# Antibody mutations against an HTH cro/C1-type domain-containing protein

Target, an HTH cro/C1-type domain-containing protein: MKKNLKIQNNIRRLRFFADEMTQQELAFKAGISRQTVIAMEAGKYSPSLELAFRIAEVFKVDITEVFSYKKI

Starting antibody Fv, numbered sequentially along each chain: VH: QVQLVQSGAEVKKPGSSVKVSCKASGGTDDFYKISWVRQAPGQGLEYLGWIVVFAGETKYNEKFKGRVTITADKSTSTAYMELSSLRSEDTAVYYCARHELILEEGVLKEYWGQGTMVTVSS VL: DVVMTQSPLSLPVTLGQPASISCRSSQSLLRRFGPPNLYWFQQRPGQSPRRLIYKVSNRDSGVPDRFSGSGSGTDFTLKISRVEAEDVGVYYCMQTRDGLATFGQGTKLEIK

A model of the two together, with the target as the first chain:
């Protein structure tokens, strides 16, 4: 049975309050493509757990400040 | 249309503290940053620090290290700046600015309070 | 600590003529990706500051197209193509590298 969870993210907000970091800059720091960042911000790409922690580390916040989930 | 209304002018003695409030009305987003900037009479703008309200993160200008505290109360949509150990050179107009993300272009929309005059005199 | 230096500090201009304000940073504002976080503000007499330009060259909402910004690295310029009476005030550049803003000293624009 497929889960009815949708991952929400604050990546766009975090980038802007991190000295207006661009999507390219986040991609570089997280070791992924800019297209992956775009898709992730739009909710069209679910990161691996490892990637999720790397993104949280880039912003120096808890992973739960970057990603959360809610039931659909 | 966000409007920021700051608390009224204050006259303080050296060594005391002041706490300036900045209340927002009309805000639609719970995710924003509040910055504090001051301007001494006849002088330019000087940055004090900021708070990112949804994360509770603050950052302060090191010139004011230990004297400035920036806080926010989400329930009243009010931010505060407290400056302690006041000196005569702290006489200035103190401004708050609110930054909200514009979803379409990645620009922070910016709103300013009217300013609060703080006079520190002996 | 990035120091922002403006020139001139006083700028008398004839109505309808162009004006140009220079801003120089003590350290490069180059980013690996994207434009520098370099901003221009206007403060009209008796008013709060108003942002005109963000990220070097982008006009804020409601800013007339006679205002333009340019530059890179350490050298930035605000231009007003045809000065109007409402343009009187003090203009500041500002940068936010490393998360803290610093302002230039300001340039007072006056109609002569």
């Amino acid at each position: 049975m497929k889960k009815n969870l949708k991952i929400q993210n604050n990546i766009r907000r975090l980038r802007f309050f991190a000295d207006e970091m661009t999507q390219q800059e986040l991609a570089f720091k997280a070791g992924i493509s800019r297209q992956t960042v775009i898709a992730m911000e739009a909710g069209k790409y679910s990161p691996s757990l490892e990637l999720a922690f790397r993104i949280a580390e880039v912003f120096k916040v808890d992973i739960t400040e970057v990603f959360s989930y809610k039931k659909i | 249309q966000v409007q920021l209304v700051q608390s009224g002018a204050e006259v303080k003695k050296p060594g005391s503290s002041v706490k300036v409030s900045c209340k927002a009305s009309g805000g639609t987003d719970d995710f924003y940053k509040i910055s504090w900037v001051r301007q001494a009479p006849g002088q330019g703008l000087e940055y004090l620090g900021w708070i990112v309200v949804f994360a509770g993160e603050t950052k302060y200008n090191e010139k004011f290290k230990g004297r400035v505290t920036i806080t926010a109360d989400k329930s009243t949509s009010t931010a505060y700046m407290e400056l302690s150990s006041l000196r005569s050179e702290d006489t200035a107009v103190y401004y708050c600015a609110r930054h909200e993300l514009i979803l379409e272009e990645g620009v922070l929309k910016e709103y300013w309070g009217q300013g609060t005059m703080v006079t520190v005199s002996s | 600590d990035v120091v922002m230096t403006q020139s001139p500090l006083s700028l008398p201009v004839t109505l309808g003529q162009p004006a140009s304000i220079s801003c120089r940073s003590s350290q490069s504002l180059l980013r690996r990706f994207g434009p520098p976080n370099l901003y221009w503000f206007q403060q009209r007499p008796g008013q709060s500051p108003r942002r005109l330009i963000y990220k070097v060259s982008n006009r804020d909402s409601g800013v007339p197209d006679r205002f333009s910004g340019s530059g890179s690295g350490t050298d930035f310029t605000l231009k007003i193509s045809r000065v109007e009476a409402e343009d009187v005030g003090v203009y500041y550049c500002m940068q936010t590298r490393d998360g803290l803003a610093t302002f230039g000293q300001g340039t007072k624009l006056e109609i002569k």

All structures and outcomes here are computed predictions, not laboratory measurements.

## Round 1

Q: Light-chain G99 in CDR-L3 grazes target D19. Would you expect G to R at position 99 to loosen the antibody's hold?

A: No, the predicted hold is about the same. R99 packs against D19 but forms no salt bridge, which may explain the lack of gain. The starting design remains the template, the best design so far.

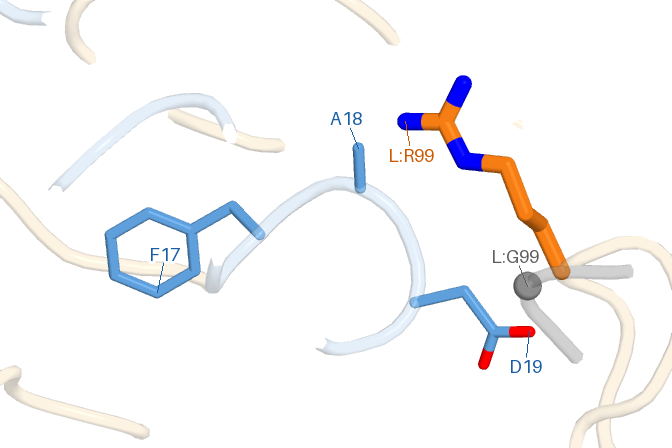
Light-chain G to R at position 99, with the old residue gray, the new one orange, and target F17, A18 and D19 blue. Only one of the repeated predictions is pictured each time, with dashes for its possible hydrogen bonds; some don't hold up in repeat predictions, and the text doesn't count them.

## Round 2

Q: Heavy-chain L101 in CDR-H3 rests against target R12, R13 and F16. Would L to V at position 101 be worth keeping?

A: Not especially; predicted binding barely changes. V101 trades R12 for target F17, while heavy-chain F54 shifts from F17 to target E65. A smaller hydrophobic residue apparently suffices.

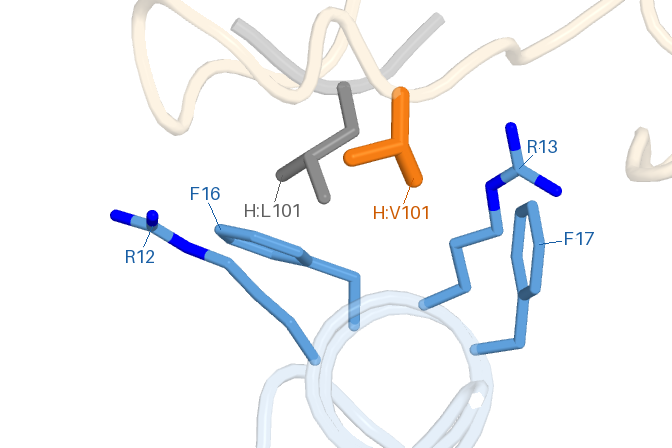
Heavy-chain L to V at position 101, with target R12, R13, F16 and F17.

## Round 3

Q: Light-chain F33 in CDR-L1 lies across Q24, E25 and F28 on a target helix. What does F to V at position 33 do to engagement?

A: Essentially no change is predicted. V33 keeps only the Q24 contact, suggesting that the ring's wider reach is dispensable.

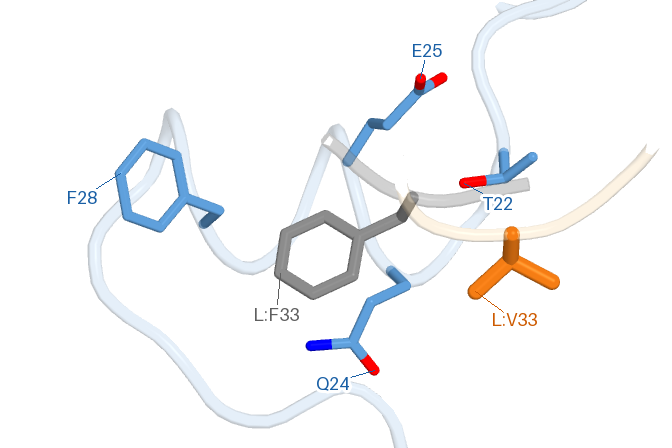
Light-chain F to V at position 33, with target Q24, E25 and F28.

## Round 4

Q: Light-chain K55 in CDR-L2 contacts target E20. What is the predicted binding consequence of K to L at position 55?

A: None. L55 still packs against E20, so the positive charge seems optional. Elsewhere, hydrogen bonds to target D19 rearrange and one to target R12 disappears.

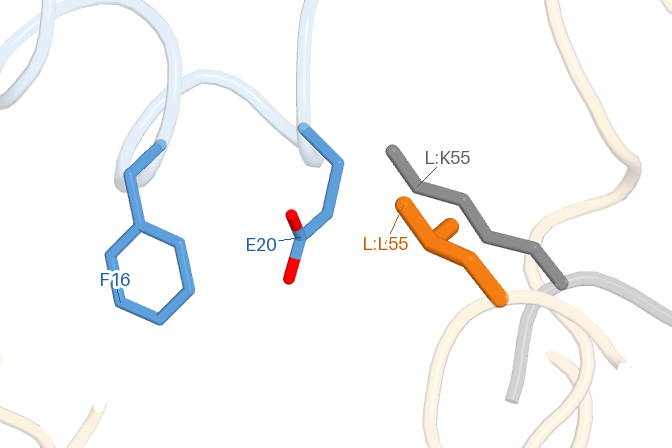
Light-chain K to L at position 55, with target F16 and E20.

## Round 5

Q: Heavy-chain K33 in CDR-H1 leans on target F17. Would K to F at position 33 make the antibody bind differently from the template?

A: Yes, it is predicted to bind more weakly. No reliable arrangement of the complex emerges, so the cause is uncertain. A rigid ring may not fit where flexible lysine does.

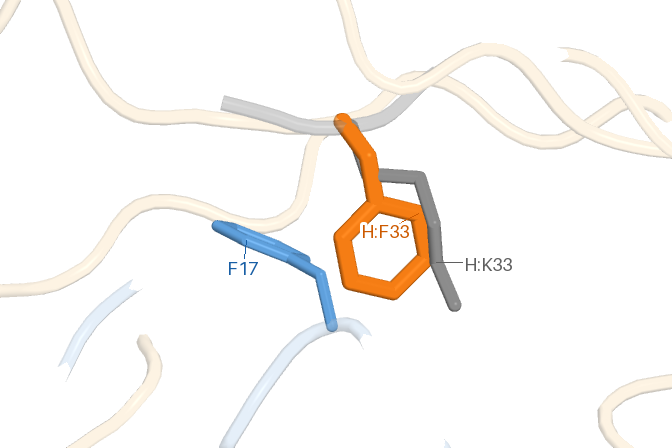
Heavy-chain K to F at position 33, overlaid on the template's pose beside target F17.

## Round 6

Q: Light-chain F33 still covers target Q24, E25 and F28 in the template. Does F to N at position 33 cost any binding?

A: Yes, predicted binding falls, and the antibody cannot be placed with confidence. Since valine is tolerated, asparagine's polarity is a likelier cause than its small size.

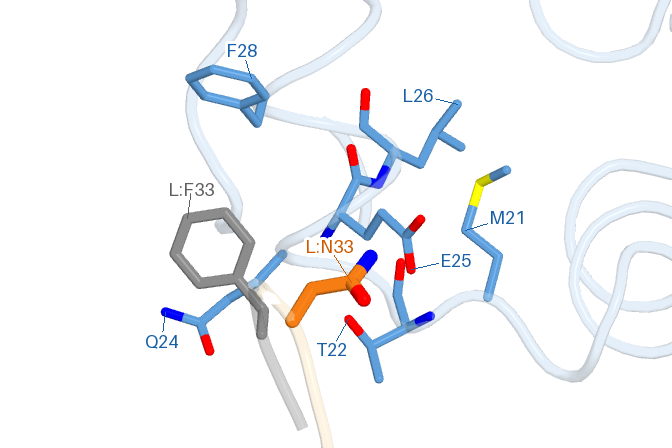
Light-chain F to N at position 33, overlaid on the template's pose near target Q24, E25 and F28.

## Round 7

Q: Heavy-chain L101 touches target R12, R13 and F16. Would you expect L to D at position 101 to loosen the hold?

A: Yes, the predicted hold loosens, leaving no trustworthy pose. Despite the nearby arginines, this position probably needs the nonpolar packing that leucine and valine both supply.

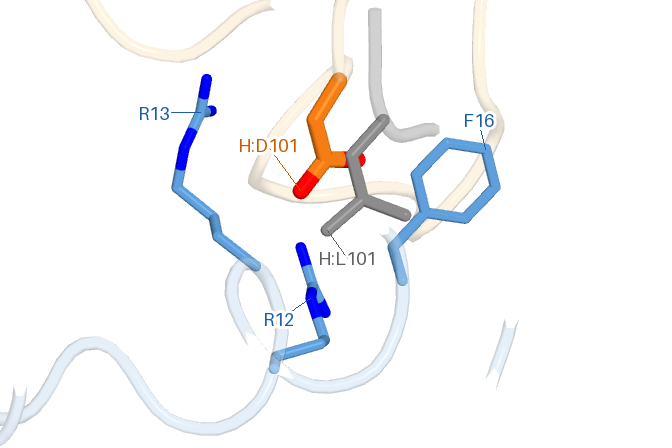
Heavy-chain L to D at position 101, with target R12, R13 and F16.

## Round 8

Q: Heavy-chain G106 in CDR-H3 only brushes target R12 and F16. Would G to Y at position 106 be worth adopting?

A: Not especially; computed binding hardly moves. Y106 settles against R12, a contact that may be too peripheral to matter.

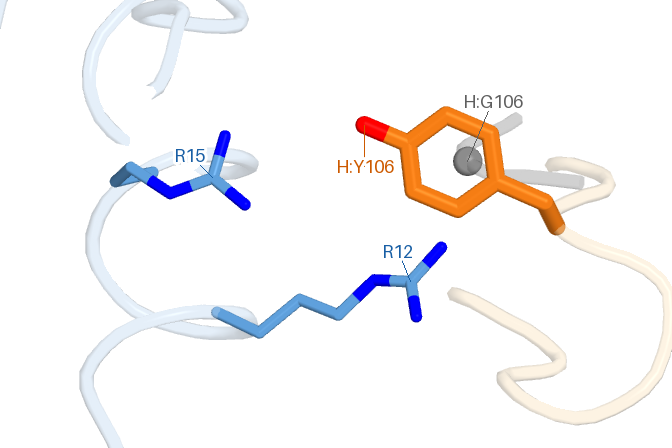
Heavy-chain G to Y at position 106, with the template overlaid on the new pose near target R12 and R15.

## Round 9

Q: Light-chain N37 in CDR-L1 hydrogen-bonds to the backbone and side chain of target D19. How does N to R at position 37 affect engagement?

A: Stronger engagement is predicted, and this variant becomes the template. R37 packs against target D19 and E20 and hydrogen-bonds to both backbones. Light-chain R31 gives up its bonds to those backbones and gains a salt bridge to D19, while heavy-chain L103 loses its backbone bond to target R12. A long, positively charged hydrogen-bond donor seems to suit this acidic loop.

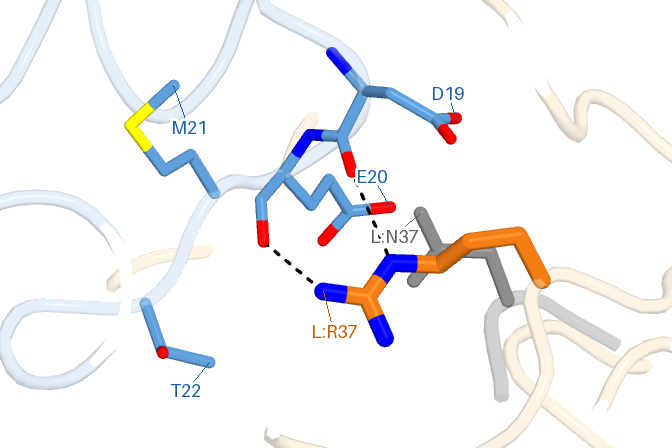
Light-chain N to R at position 37, with target D19, E20, M21 and T22.

## Round 10

Q: Heavy-chain E57 in CDR-H2 scarcely reaches target F59 and K60. What verdict describes the predicted binding consequence of E to R at position 57?

A: Improvement. The mutation joins the template. R57 touches the same residues just as lightly, so contacts do not explain the gain. Relief of repulsion from target E65 is one possibility.

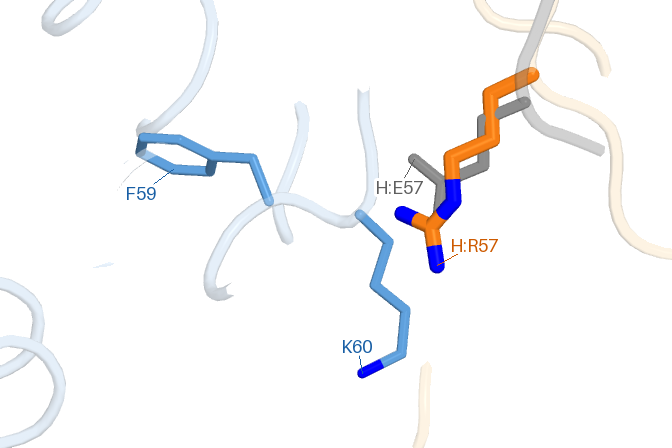
Heavy-chain E to R at position 57, with target F59 and K60.

## Round 11

Q: Heavy-chain V52 in CDR-H2 sits against target F17. Would V to L at position 52 leave the antibody binding any differently?

A: Yes, modelled binding is stronger, and the mutation is carried forward. L52 keeps the F17 contact, heavy-chain A55 now meets target E65, and heavy-chain R57 hydrogen-bonds to the backbone of target F59. The larger side chain may fill the space beside F17 better.

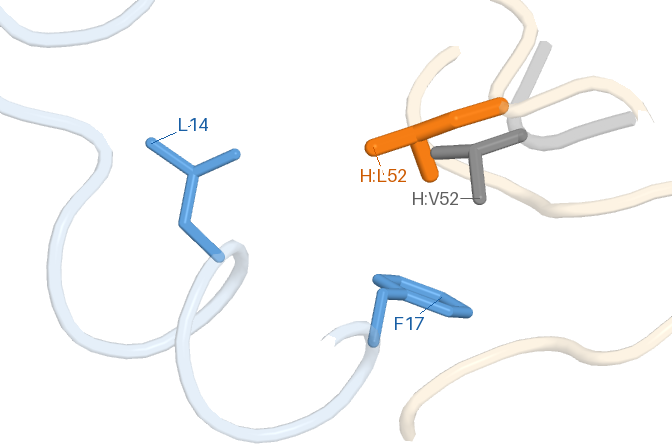
Heavy-chain V to L at position 52, with target L14 and F17.

## Round 12

Q: Heavy-chain D29 in CDR-H1 makes glancing contact with target R13. Does D to W at position 29 cost anything?

A: Yes, predicted binding weakens, so D29 stays. W29 finds no consistent partner on the target, and the mutation probably removes a useful charge attraction to R13.

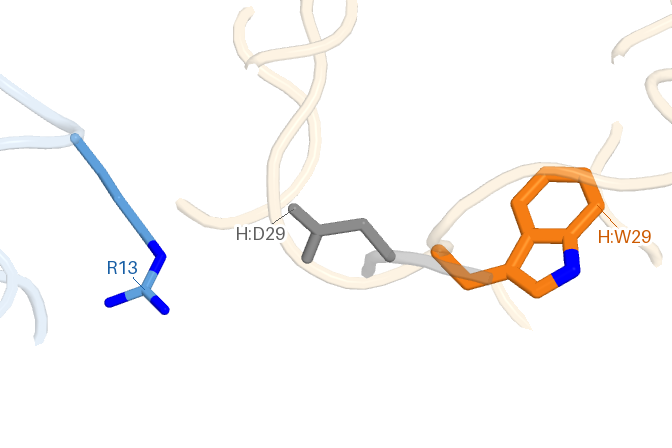
Heavy-chain D to W at position 29, with target R13.

## Round 13

Q: Heavy-chain L52 packs against target F17. Would you expect L to F at position 52 to loosen the hold?

A: No, the predicted hold tightens, and F52 enters the template. Its ring reaches target L14 as well as F17, plausibly covering this hydrophobic patch more fully than valine or leucine. Heavy-chain R57 moves its hydrogen bond to the backbone of target K60, and heavy-chain A55 leaves target E65.

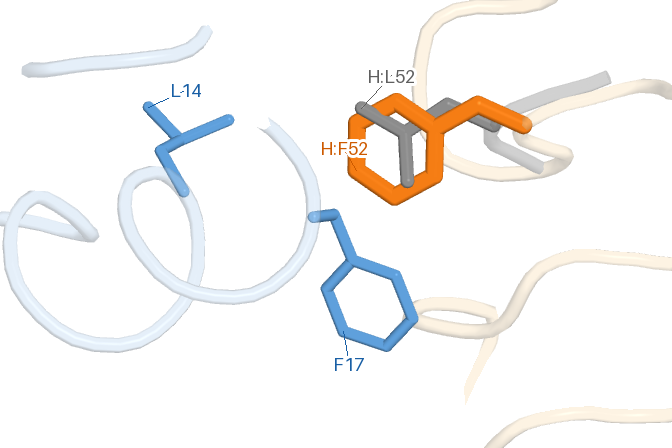
Heavy-chain L to F at position 52, with target L14 and F17.

## Round 14

Q: Heavy-chain R57 rests on target K60 and hydrogen-bonds to its backbone. Would R to W at position 57 be worth keeping?

A: No, predicted binding declines. W57 spreads over target L14, F17, A18, F59 and V61, but the hydrogen bond is gone, and light-chain R37 stops packing against target E20. Broader packing apparently cannot replace arginine's charge and hydrogen bonding.

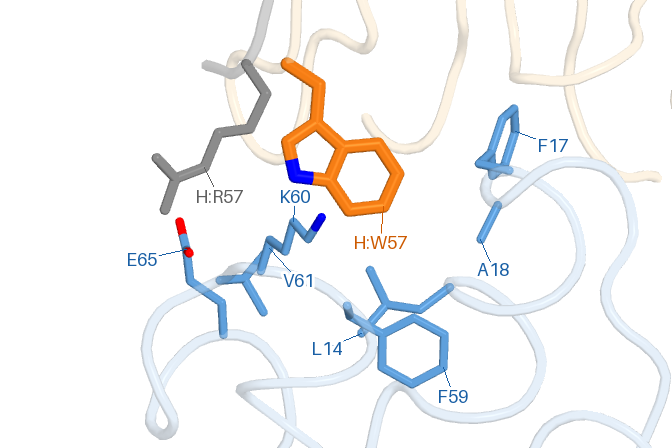
Heavy-chain R to W at position 57, with target L14, F17, A18, F59, K60 and V61.

## Round 15

Q: Heavy-chain F31 in CDR-H1 nestles among target N10, R13, L14 and F17. What does F to Y at position 31 do to engagement?

A: Far weaker engagement is predicted, so F31 stays. Y31 hydrogen-bonds to N10 and still packs against N10 and R13, but loses L14 and F17. Heavy-chain L103 gains contact with target R13. Accommodating the hydroxyl probably draws the ring off the hydrophobic patch.

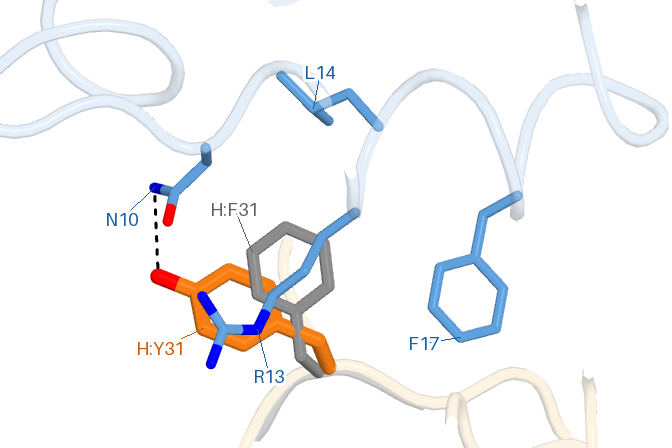
Heavy-chain F to Y at position 31, with target N10, R13, L14 and F17.

## The best design

The best design combines light-chain N to R at position 37 with heavy-chain E to R at position 57 and V to F at position 52, reached through leucine. It is predicted to bind far better than the start, with a confidently modelled interface.

Final sequence: VH: QVQLVQSGAEVKKPGSSVKVSCKASGGTDDFYKISWVRQAPGQGLEYLGWIFVFAGRTKYNEKFKGRVTITADKSTSTAYMELSSLRSEDTAVYYCARHELILEEGVLKEYWGQGTMVTVSS VL: DVVMTQSPLSLPVTLGQPASISCRSSQSLLRRFGPPRLYWFQQRPGQSPRRLIYKVSNRDSGVPDRFSGSGSGTDFTLKISRVEAEDVGVYYCMQTRDGLATFGQGTKLEIK

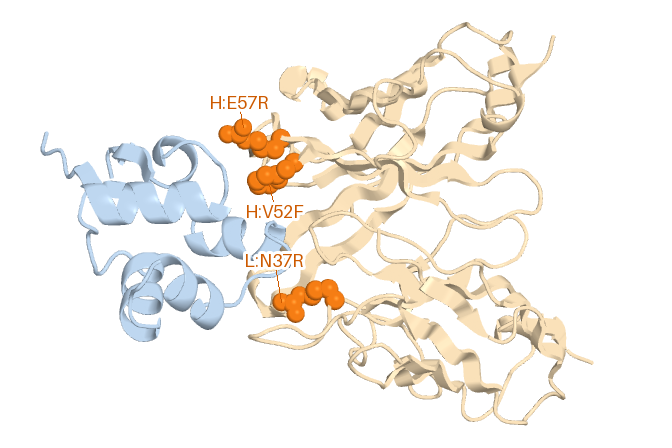
The final complex, with the target pale blue, the antibody pale orange, and side chains that differ from the start as orange spheres.

## What this target wants

The predictions favor hydrophobic coverage of the target helix bearing R13, L14, F16 and F17. That means phenylalanine at heavy-chain positions 31 and 52, and leucine or valine at 101. Heavy-chain L108 also packs here but is untested.

At the target's acidic D19 and E20 loop, they favor light-chain R37, accompanied by polar contacts from light-chain R31, Y39 and T96. They also favor heavy-chain R57 beside the backbone of target K60, and heavy-chain D29, which forms a salt bridge with target R13 in the final model. Light-chain position 33 accepts nonpolar phenylalanine or valine.

The predictions argue against adding polarity at packing positions: aspartate at heavy-chain 101, asparagine at light-chain 33 and, above all, tyrosine at heavy-chain 31. They also disfavor trading the charged heavy-chain D29, K33 or R57 for the bulky aromatics tried, even where the ring touches more of the target.